Mutating a helical minibinder against a DUF721 protein

The surface that the binder covered began with a largely hydrophobic helix near the target's N terminus, continued across a proline-containing loop, and reached a helical region where nonpolar side chains lay close to several lysines. It belonged to a DUF721 domain-containing protein from the Parcubacteria group, and the binder was a 92-residue minibinder with two helices. Every statement about binding here rests on scoring the interfaces of predicted structures, so neither structures nor outcomes were measured.

Target sequence: MFNISNFLEKFKNITPPNKFIKDIFISVVKNTTNILLKKNDLDVRNGTIFISTDPIIKNEIFLQKDEIMKQIVKNLNKYKKTIRDMR

Starting binder sequence: SLLGAILFALWFMYKGRLNRAIAKLERIDAEYNAKIERMRREGASERAVRRVEREKARKVAPVMKDIQRYYRIIMTLDRMAEILDKIEKALQ

Structure prediction before any mutation:
Amino acid sequence: MFNISNFLEKFKNITPPNKFIKDIFISVVKNTTNILLKKNDLDVRNGTIFISTDPIIKNEIFLQKDEIMKQIVKNLNKYKKTIRDMR
Amino acid sequence: SLLGAILFALWFMYKGRLNRAIAKLERIDAEYNAKIERMRREGASERAVRRVEREKARKVAPVMKDIQRYYRIIMTLDRMAEILDKIEKALQ
């Protein structure tokens, strides 16, 4: 093998599919805020979860942002950071 | 959904297997590179070094095959998760 770092490069950047990230996020938000989000409320891009809901609901979720992000990272910690922010 | 939970479990199981196989490959590479470096410092012949390099290649090949196999399974699970996500959205 000439250079295992080159061989391994594509295998080290595998992240969970967006379906799994959205399912976890919905569960965490339900557990922390008792708000039930739908998959159509969420979009995941470039390590950021975007929430498209009524502004009052969104604001209520964001009051708990730090705890929500903490739980998301905890659930994904083994598998490399995939989500850095929510907006 | 039950199918979604199964896909989730399988995805993370094979990701774990992939991570362990990557670590094994890195360990083998480091061990053999260190051995070859010691041999060269001690004046070992190029024939002796080439023999150890062939041994390294033999040890590495099956681990590389495992890594590629786990990757293919993970990619299949990604596609299945994507399809299920689309089906679930359509049923909303």

In the starting model, binder helix 1 lay against target F20 and I24, the loop from I14 to P17, Y79, and the N-terminal helix from I4 to K12. Binder helix 2 shared much of this surface and also formed salt bridges with target K19, K22 and K39. Each mutant was made from the best design so far, called the baseline, and compared with it. The starting design was the first baseline.

The mutation W11L, in binder helix 1, was predicted to impair binding severely. The tryptophan had rested against target I14, T15, P16, P17, F20 and Y79, whereas the leucine mutant could not be placed on the target with confidence. Leucine is also hydrophobic, but it probably lacked the broad, flat surface needed to span the proline loop and its aromatic neighbors. W11 was retained.

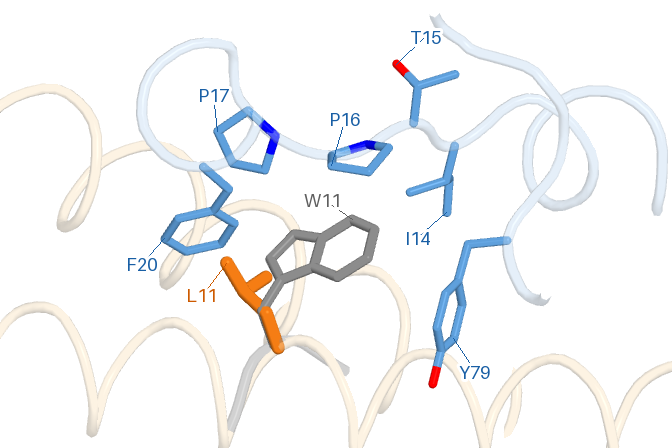
W11L is laid onto the baseline pose beside target I14, T15, P16, P17, F20 and Y79, with the old side chain in gray, the new one in orange and target residues in blue. Dashes in these pictures mark polar contacts in a single prediction; the text follows the consensus of the predictions, so the two can differ.

Q68K, in binder helix 2, left predicted binding about the same. Both glutamine and lysine lay against target F7. Each has methylene groups that can touch an aromatic ring, and the added positive charge brought no evident benefit. The baseline stood.

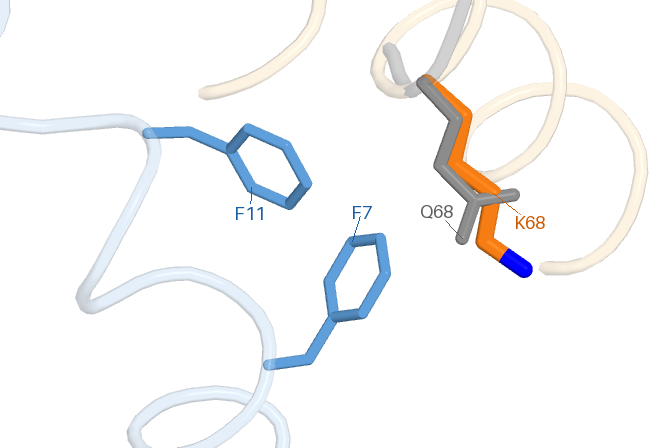
Binder Q68K is shown with target F7 and F11.

With G4H, near the start of helix 1, the modelled interaction became much weaker. The glycine had only grazed target K19 and F20, and histidine made no lasting contact of its own. Elsewhere, binder L7 lost target F20, binder A81 lost target P17, and binder L84 lost target K19. Losses on both helices suggested that a bulky ring here disturbed the seating of this end of the binder. Glycine stayed.

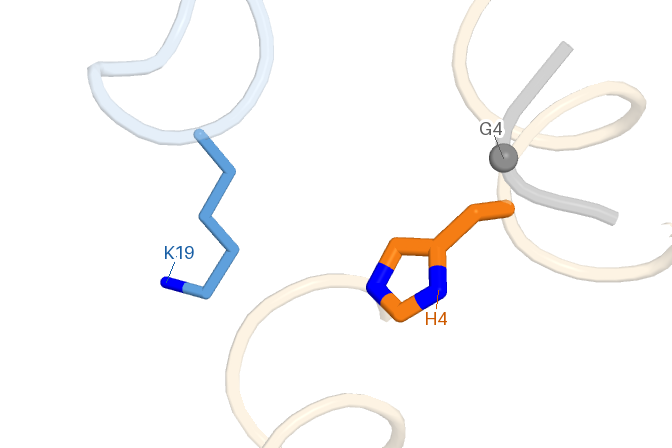
Binder G4H is shown with target K19.

E26M, farther along helix 1, was computed to be roughly neutral. Glutamate had touched target L8 and formed a salt bridge with target K12. Methionine gave up the bridge, kept L8 and reached target I4, while binder I22 lost contact with target F11 and K12. The new hydrophobic contact may have offset these losses, but the mutation was not carried forward.

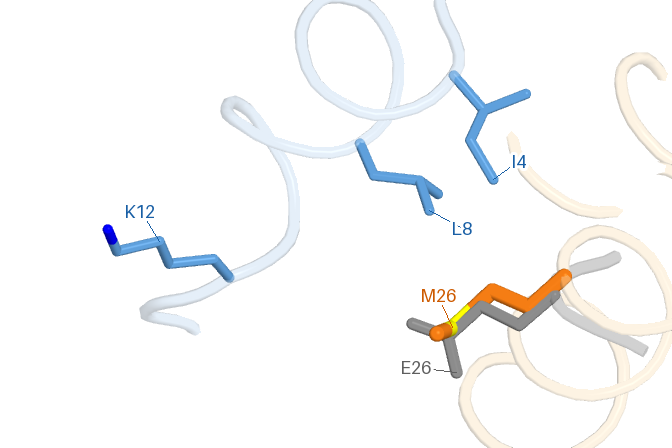
Binder E26M appears beside target I4, L8 and K12.

F8M, in helix 1, was predicted to improve binding. Methionine lay against target F20 and I24, just as phenylalanine had, and binder F12 gained a contact with target P16. Since the direct partners were unchanged, a plausible explanation was fit: a flexible side chain can adapt to a hydrophobic patch more readily than a rigid ring, and may have let the next helical turn settle against the loop. This mutant became the baseline.

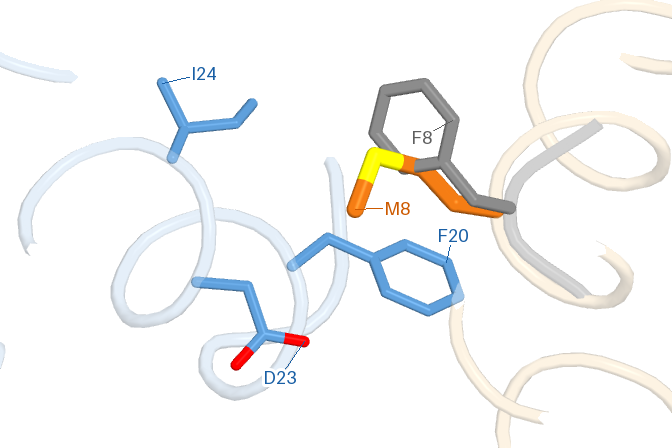
Binder F8M is shown with target F20, D23 and I24.

On the F8M baseline, Q68R made no appreciable difference to expected affinity. Arginine kept the glutamine's contact with target F7. A guanidinium group can interact favorably with the face of an aromatic ring, but no such advantage emerged at this helix 2 position, and Q68 remained.

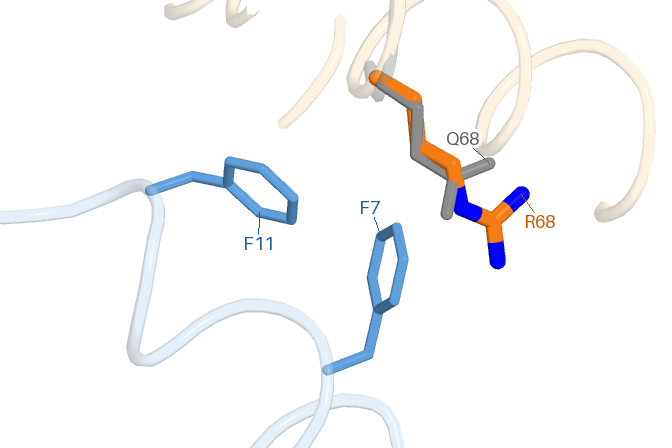
Binder Q68R appears beside target F7 and F11.

A81R, in helix 2, was computed to be strongly unfavorable. The alanine's methyl group had sat against target P17 and F20, and with arginine the prediction gave no reliable arrangement of the complex. Most likely a long, charged side chain could not be accommodated in this close, nonpolar spot, although the mutant did not separate the effect of size from that of charge. Alanine was kept.

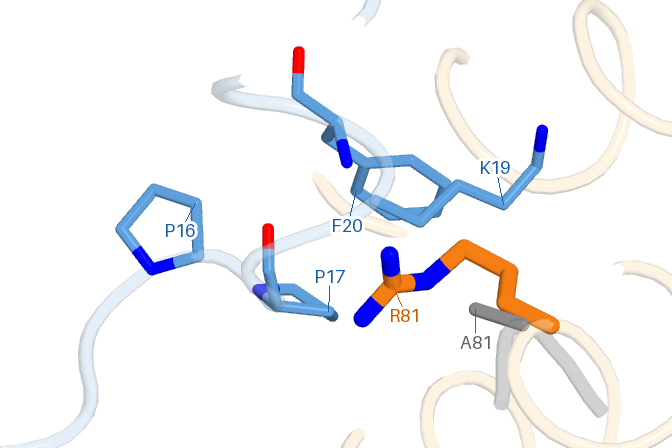
Binder A81R is laid onto the baseline pose beside target P16, P17, K19 and F20.

The helix 2 mutation K56M was expected neither to help nor to hurt. Neither lysine nor methionine made sustained contact with the target, so the more hydrophobic side chain apparently had nothing there to cover. Binder V60 picked up a contact with target F2, without a clear overall gain, and the baseline was unchanged.

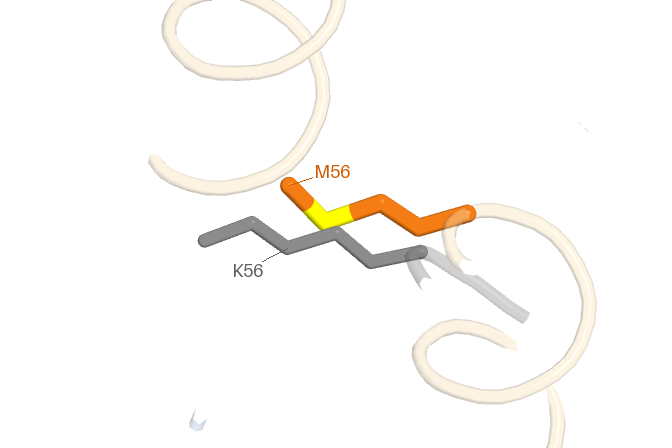
Binder K56M is shown with no target residue near enough to be drawn.

With E26W, the modelled interaction stayed about as strong as before. Tryptophan spread over target I4, S5 and L8, in place of the glutamate's contact with L8 and salt bridge to target K12. Binder I22 also lost target F11. Covering more of the target's N-terminal helix seemed only to compensate for what was given up, and the mutant was set aside.

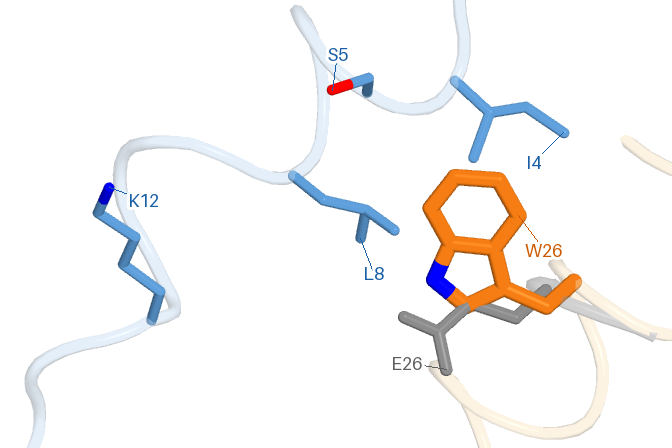
Binder E26W is shown with target I4, S5, L8 and K12.

Q68I had little effect on predicted binding. The branched, nonpolar isoleucine touched target F7 as glutamine had and found no additional partner. Lying next to a phenylalanine was evidently not enough to make this position reward hydrophobicity. The baseline kept glutamine.

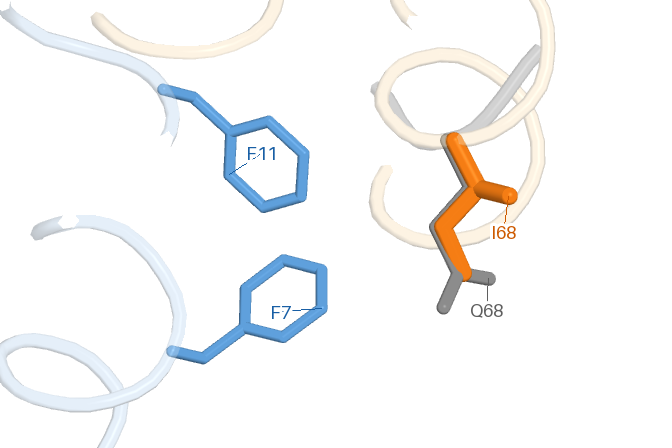
Binder Q68I appears with target F7 and F11.

L25R, in helix 1, was computed to be about neutral. Leucine had lain against target I4, F7 and L8, and arginine held on to I4 and L8 only. In addition, binder E26 lost target L8, binder M64 lost target F2, and binder I67 lost target F7. Arginine's aliphatic stem may have partly stood in for leucine, but the contacts did not explain why these losses cost so little. Leucine remained.

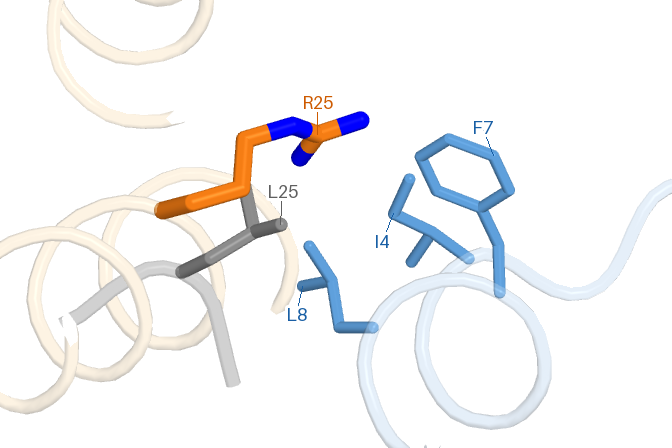
Binder L25R is shown with target I4, F7 and L8.

At the same position, L25M left expected affinity essentially unchanged. Methionine preserved the contacts with target I4, F7 and L8, as suited a nonpolar residue of similar size. Binder L18 also reached target F11, and binder V60 reached target I4. These extra contacts did not amount to a stronger modelled interaction, so the mutation was not adopted.

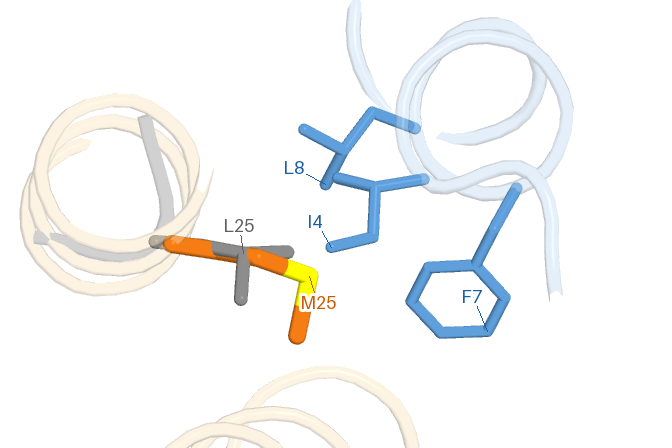
Binder L25M appears beside target I4, F7 and L8.

E26M, now made on the baseline containing F8M, again produced no clear change in predicted binding. Methionine touched target I4 and L8 at the expense of the salt bridge to target K12. This time binder I22 lost only target F11. The exchange of a charge pair for nonpolar contact thus looked even in both backgrounds, and E26 stayed.

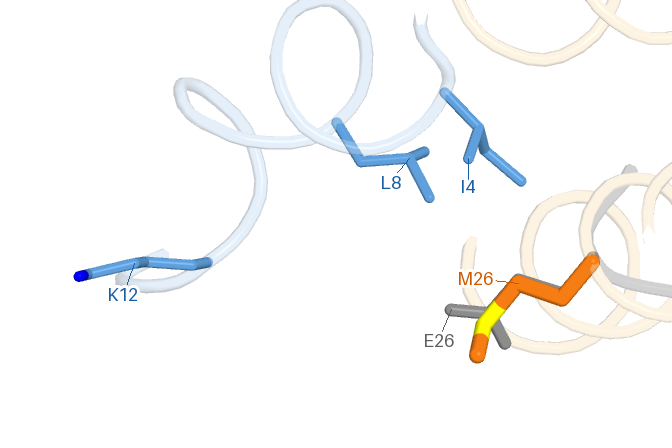
Binder E26M is shown with target I4, L8 and K12.

K15A, in helix 1, was expected to enhance affinity. Lysine had touched target I14 and Y79, and alanine kept only Y79. Around it, however, binder L18 and I74 both gained contact with target I14, and binder W11 recovered a contact with target Y79 seen in the starting model. Removing a long, charged side chain may have allowed the surrounding hydrophobic residues to close in on the target. The baseline now carried both F8M and K15A.

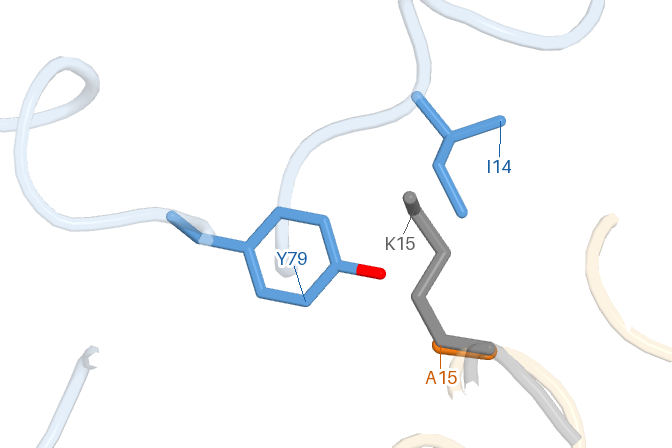
Binder K15A is shown with target I14 and Y79.

Near the end of helix 2, K89R did not noticeably alter the strength of the modelled interaction. Lysine had placed a positive charge close to target K22, and arginine did the same. Any repulsion between the like charges presumably persisted, and the mutation was not kept.

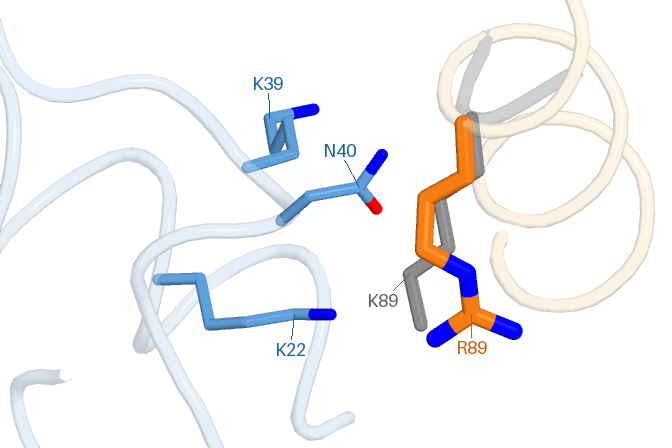
Binder K89R appears with target K22, K39 and N40.

Q68E was computed to be neither favorable nor unfavorable. Glutamate has nearly the shape of glutamine and maintained the contact with target F7. Its negative charge found no salt bridge, consistent with a partly exposed position where the tip of the side chain mattered little. The baseline stood.

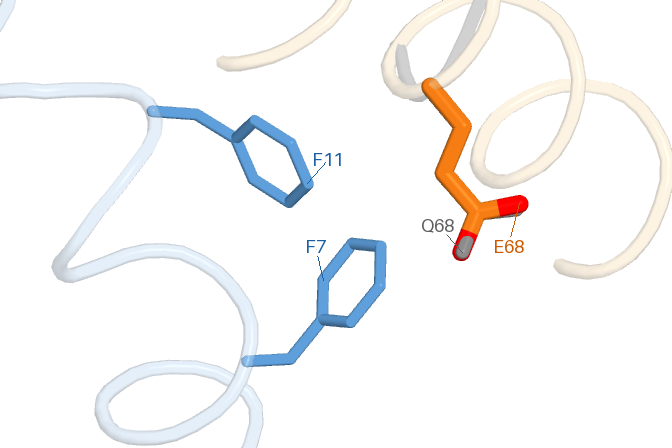
Binder Q68E is shown with target F7 and F11.

Predicted binding after E53L, in helix 2, was much like that of the baseline. Glutamate had only brushed target M1, and leucine made no persistent contact. The position seemed too peripheral for a hydrophobic side chain to bury itself against the target, and glutamate was retained.

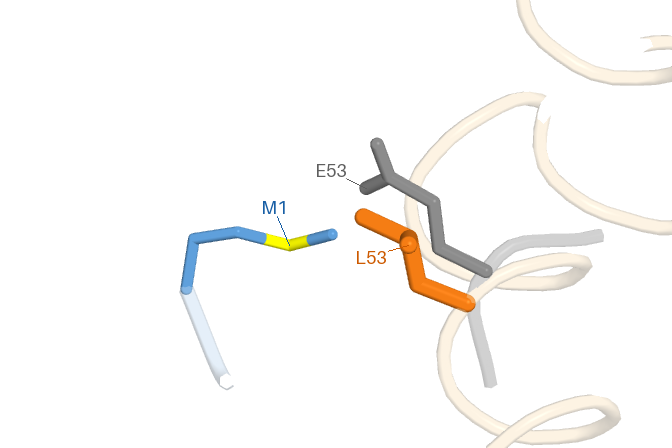
Binder E53L appears with target M1.

D78S, also in helix 2, was expected to leave affinity about where it was. Aspartate and serine each made only glancing contact with target P17, which suggested that the negative charge contributed little there. Binder L18 lost its contact with target I14 at no evident cost. The mutant did not replace the baseline.

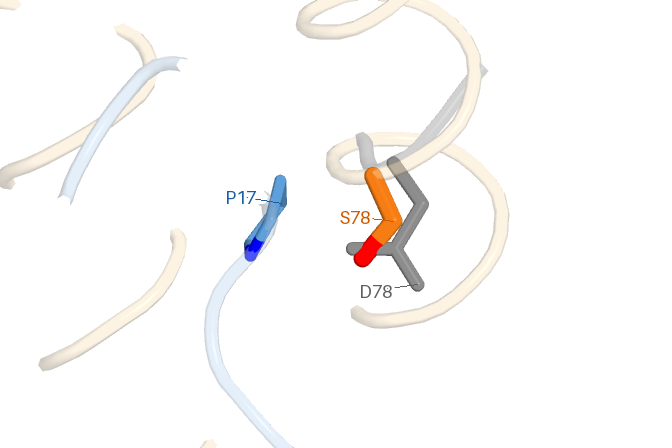
Binder D78S is shown with target P17.

With E53Y, the modelled interaction became neither clearly stronger nor weaker. The glutamate's faint contact with target M1 disappeared, and tyrosine, despite its reach, found no stable partner on the target. As with leucine, the side chain probably lay too far outside the interface to matter, and E53 stayed.

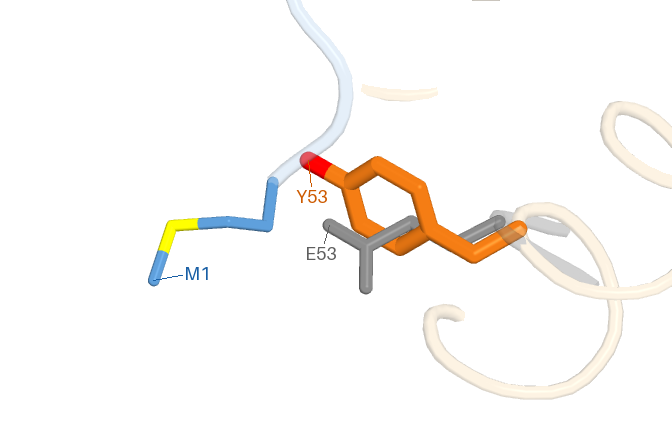
Binder E53Y is shown with target M1.

The best design overall was the starting binder with F8M and K15A. It was predicted to bind much better than the starting design, and its interface was modelled with confidence.

Final binder sequence: SLLGAILMALWFMYAGRLNRAIAKLERIDAEYNAKIERMRREGASERAVRRVEREKARKVAPVMKDIQRYYRIIMTLDRMAEILDKIEKALQ

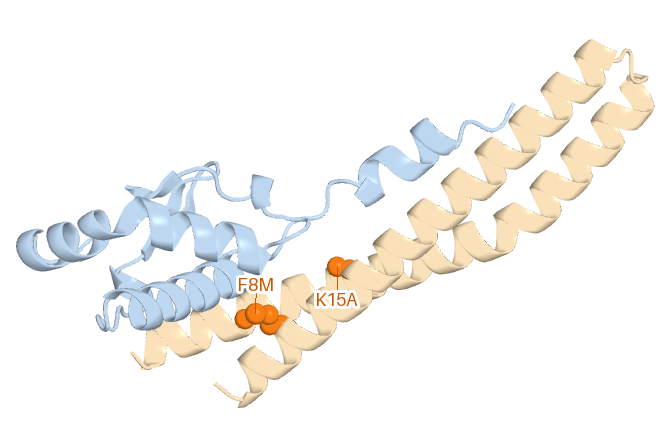
The whole final complex is shown with the target in pale blue, the binder in pale orange and the side chains changed by F8M and K15A as orange spheres.

Taken together, the predictions favored a close hydrophobic fit around the target's I14 to P17 loop, F20 and Y79. Binder position 11 called for the large aromatic surface of tryptophan, for which leucine was no substitute. At binder position 8, flexible methionine was preferred to phenylalanine against target F20 and I24, with binder L7 and F12 making nonpolar contacts on either side. Small residues were favored nearby: glycine over histidine at binder position 4, alanine over lysine at 15, and alanine over arginine at 81.

The rest of the modelled interface had a nonpolar part and a charged part. Binder I22, L25, M64, I67 and Y71 covered the hydrophobic face of the target's N-terminal helix, while binder D85 and E88 supplied acidic partners for target K19, K22 and K39. Of those binder residues only L25 was mutated, so the roles of the others rested on their contacts alone. Binder positions 25, 26 and 68 accepted quite different side chains with little predicted effect, and the substitutions tried at 53, 56, 78 and 89 offered no computed gain. The predictions therefore favored keeping W11, M8 and A15, and avoiding both a smaller side chain at binder position 11 and bulky ones at positions 4 and 81.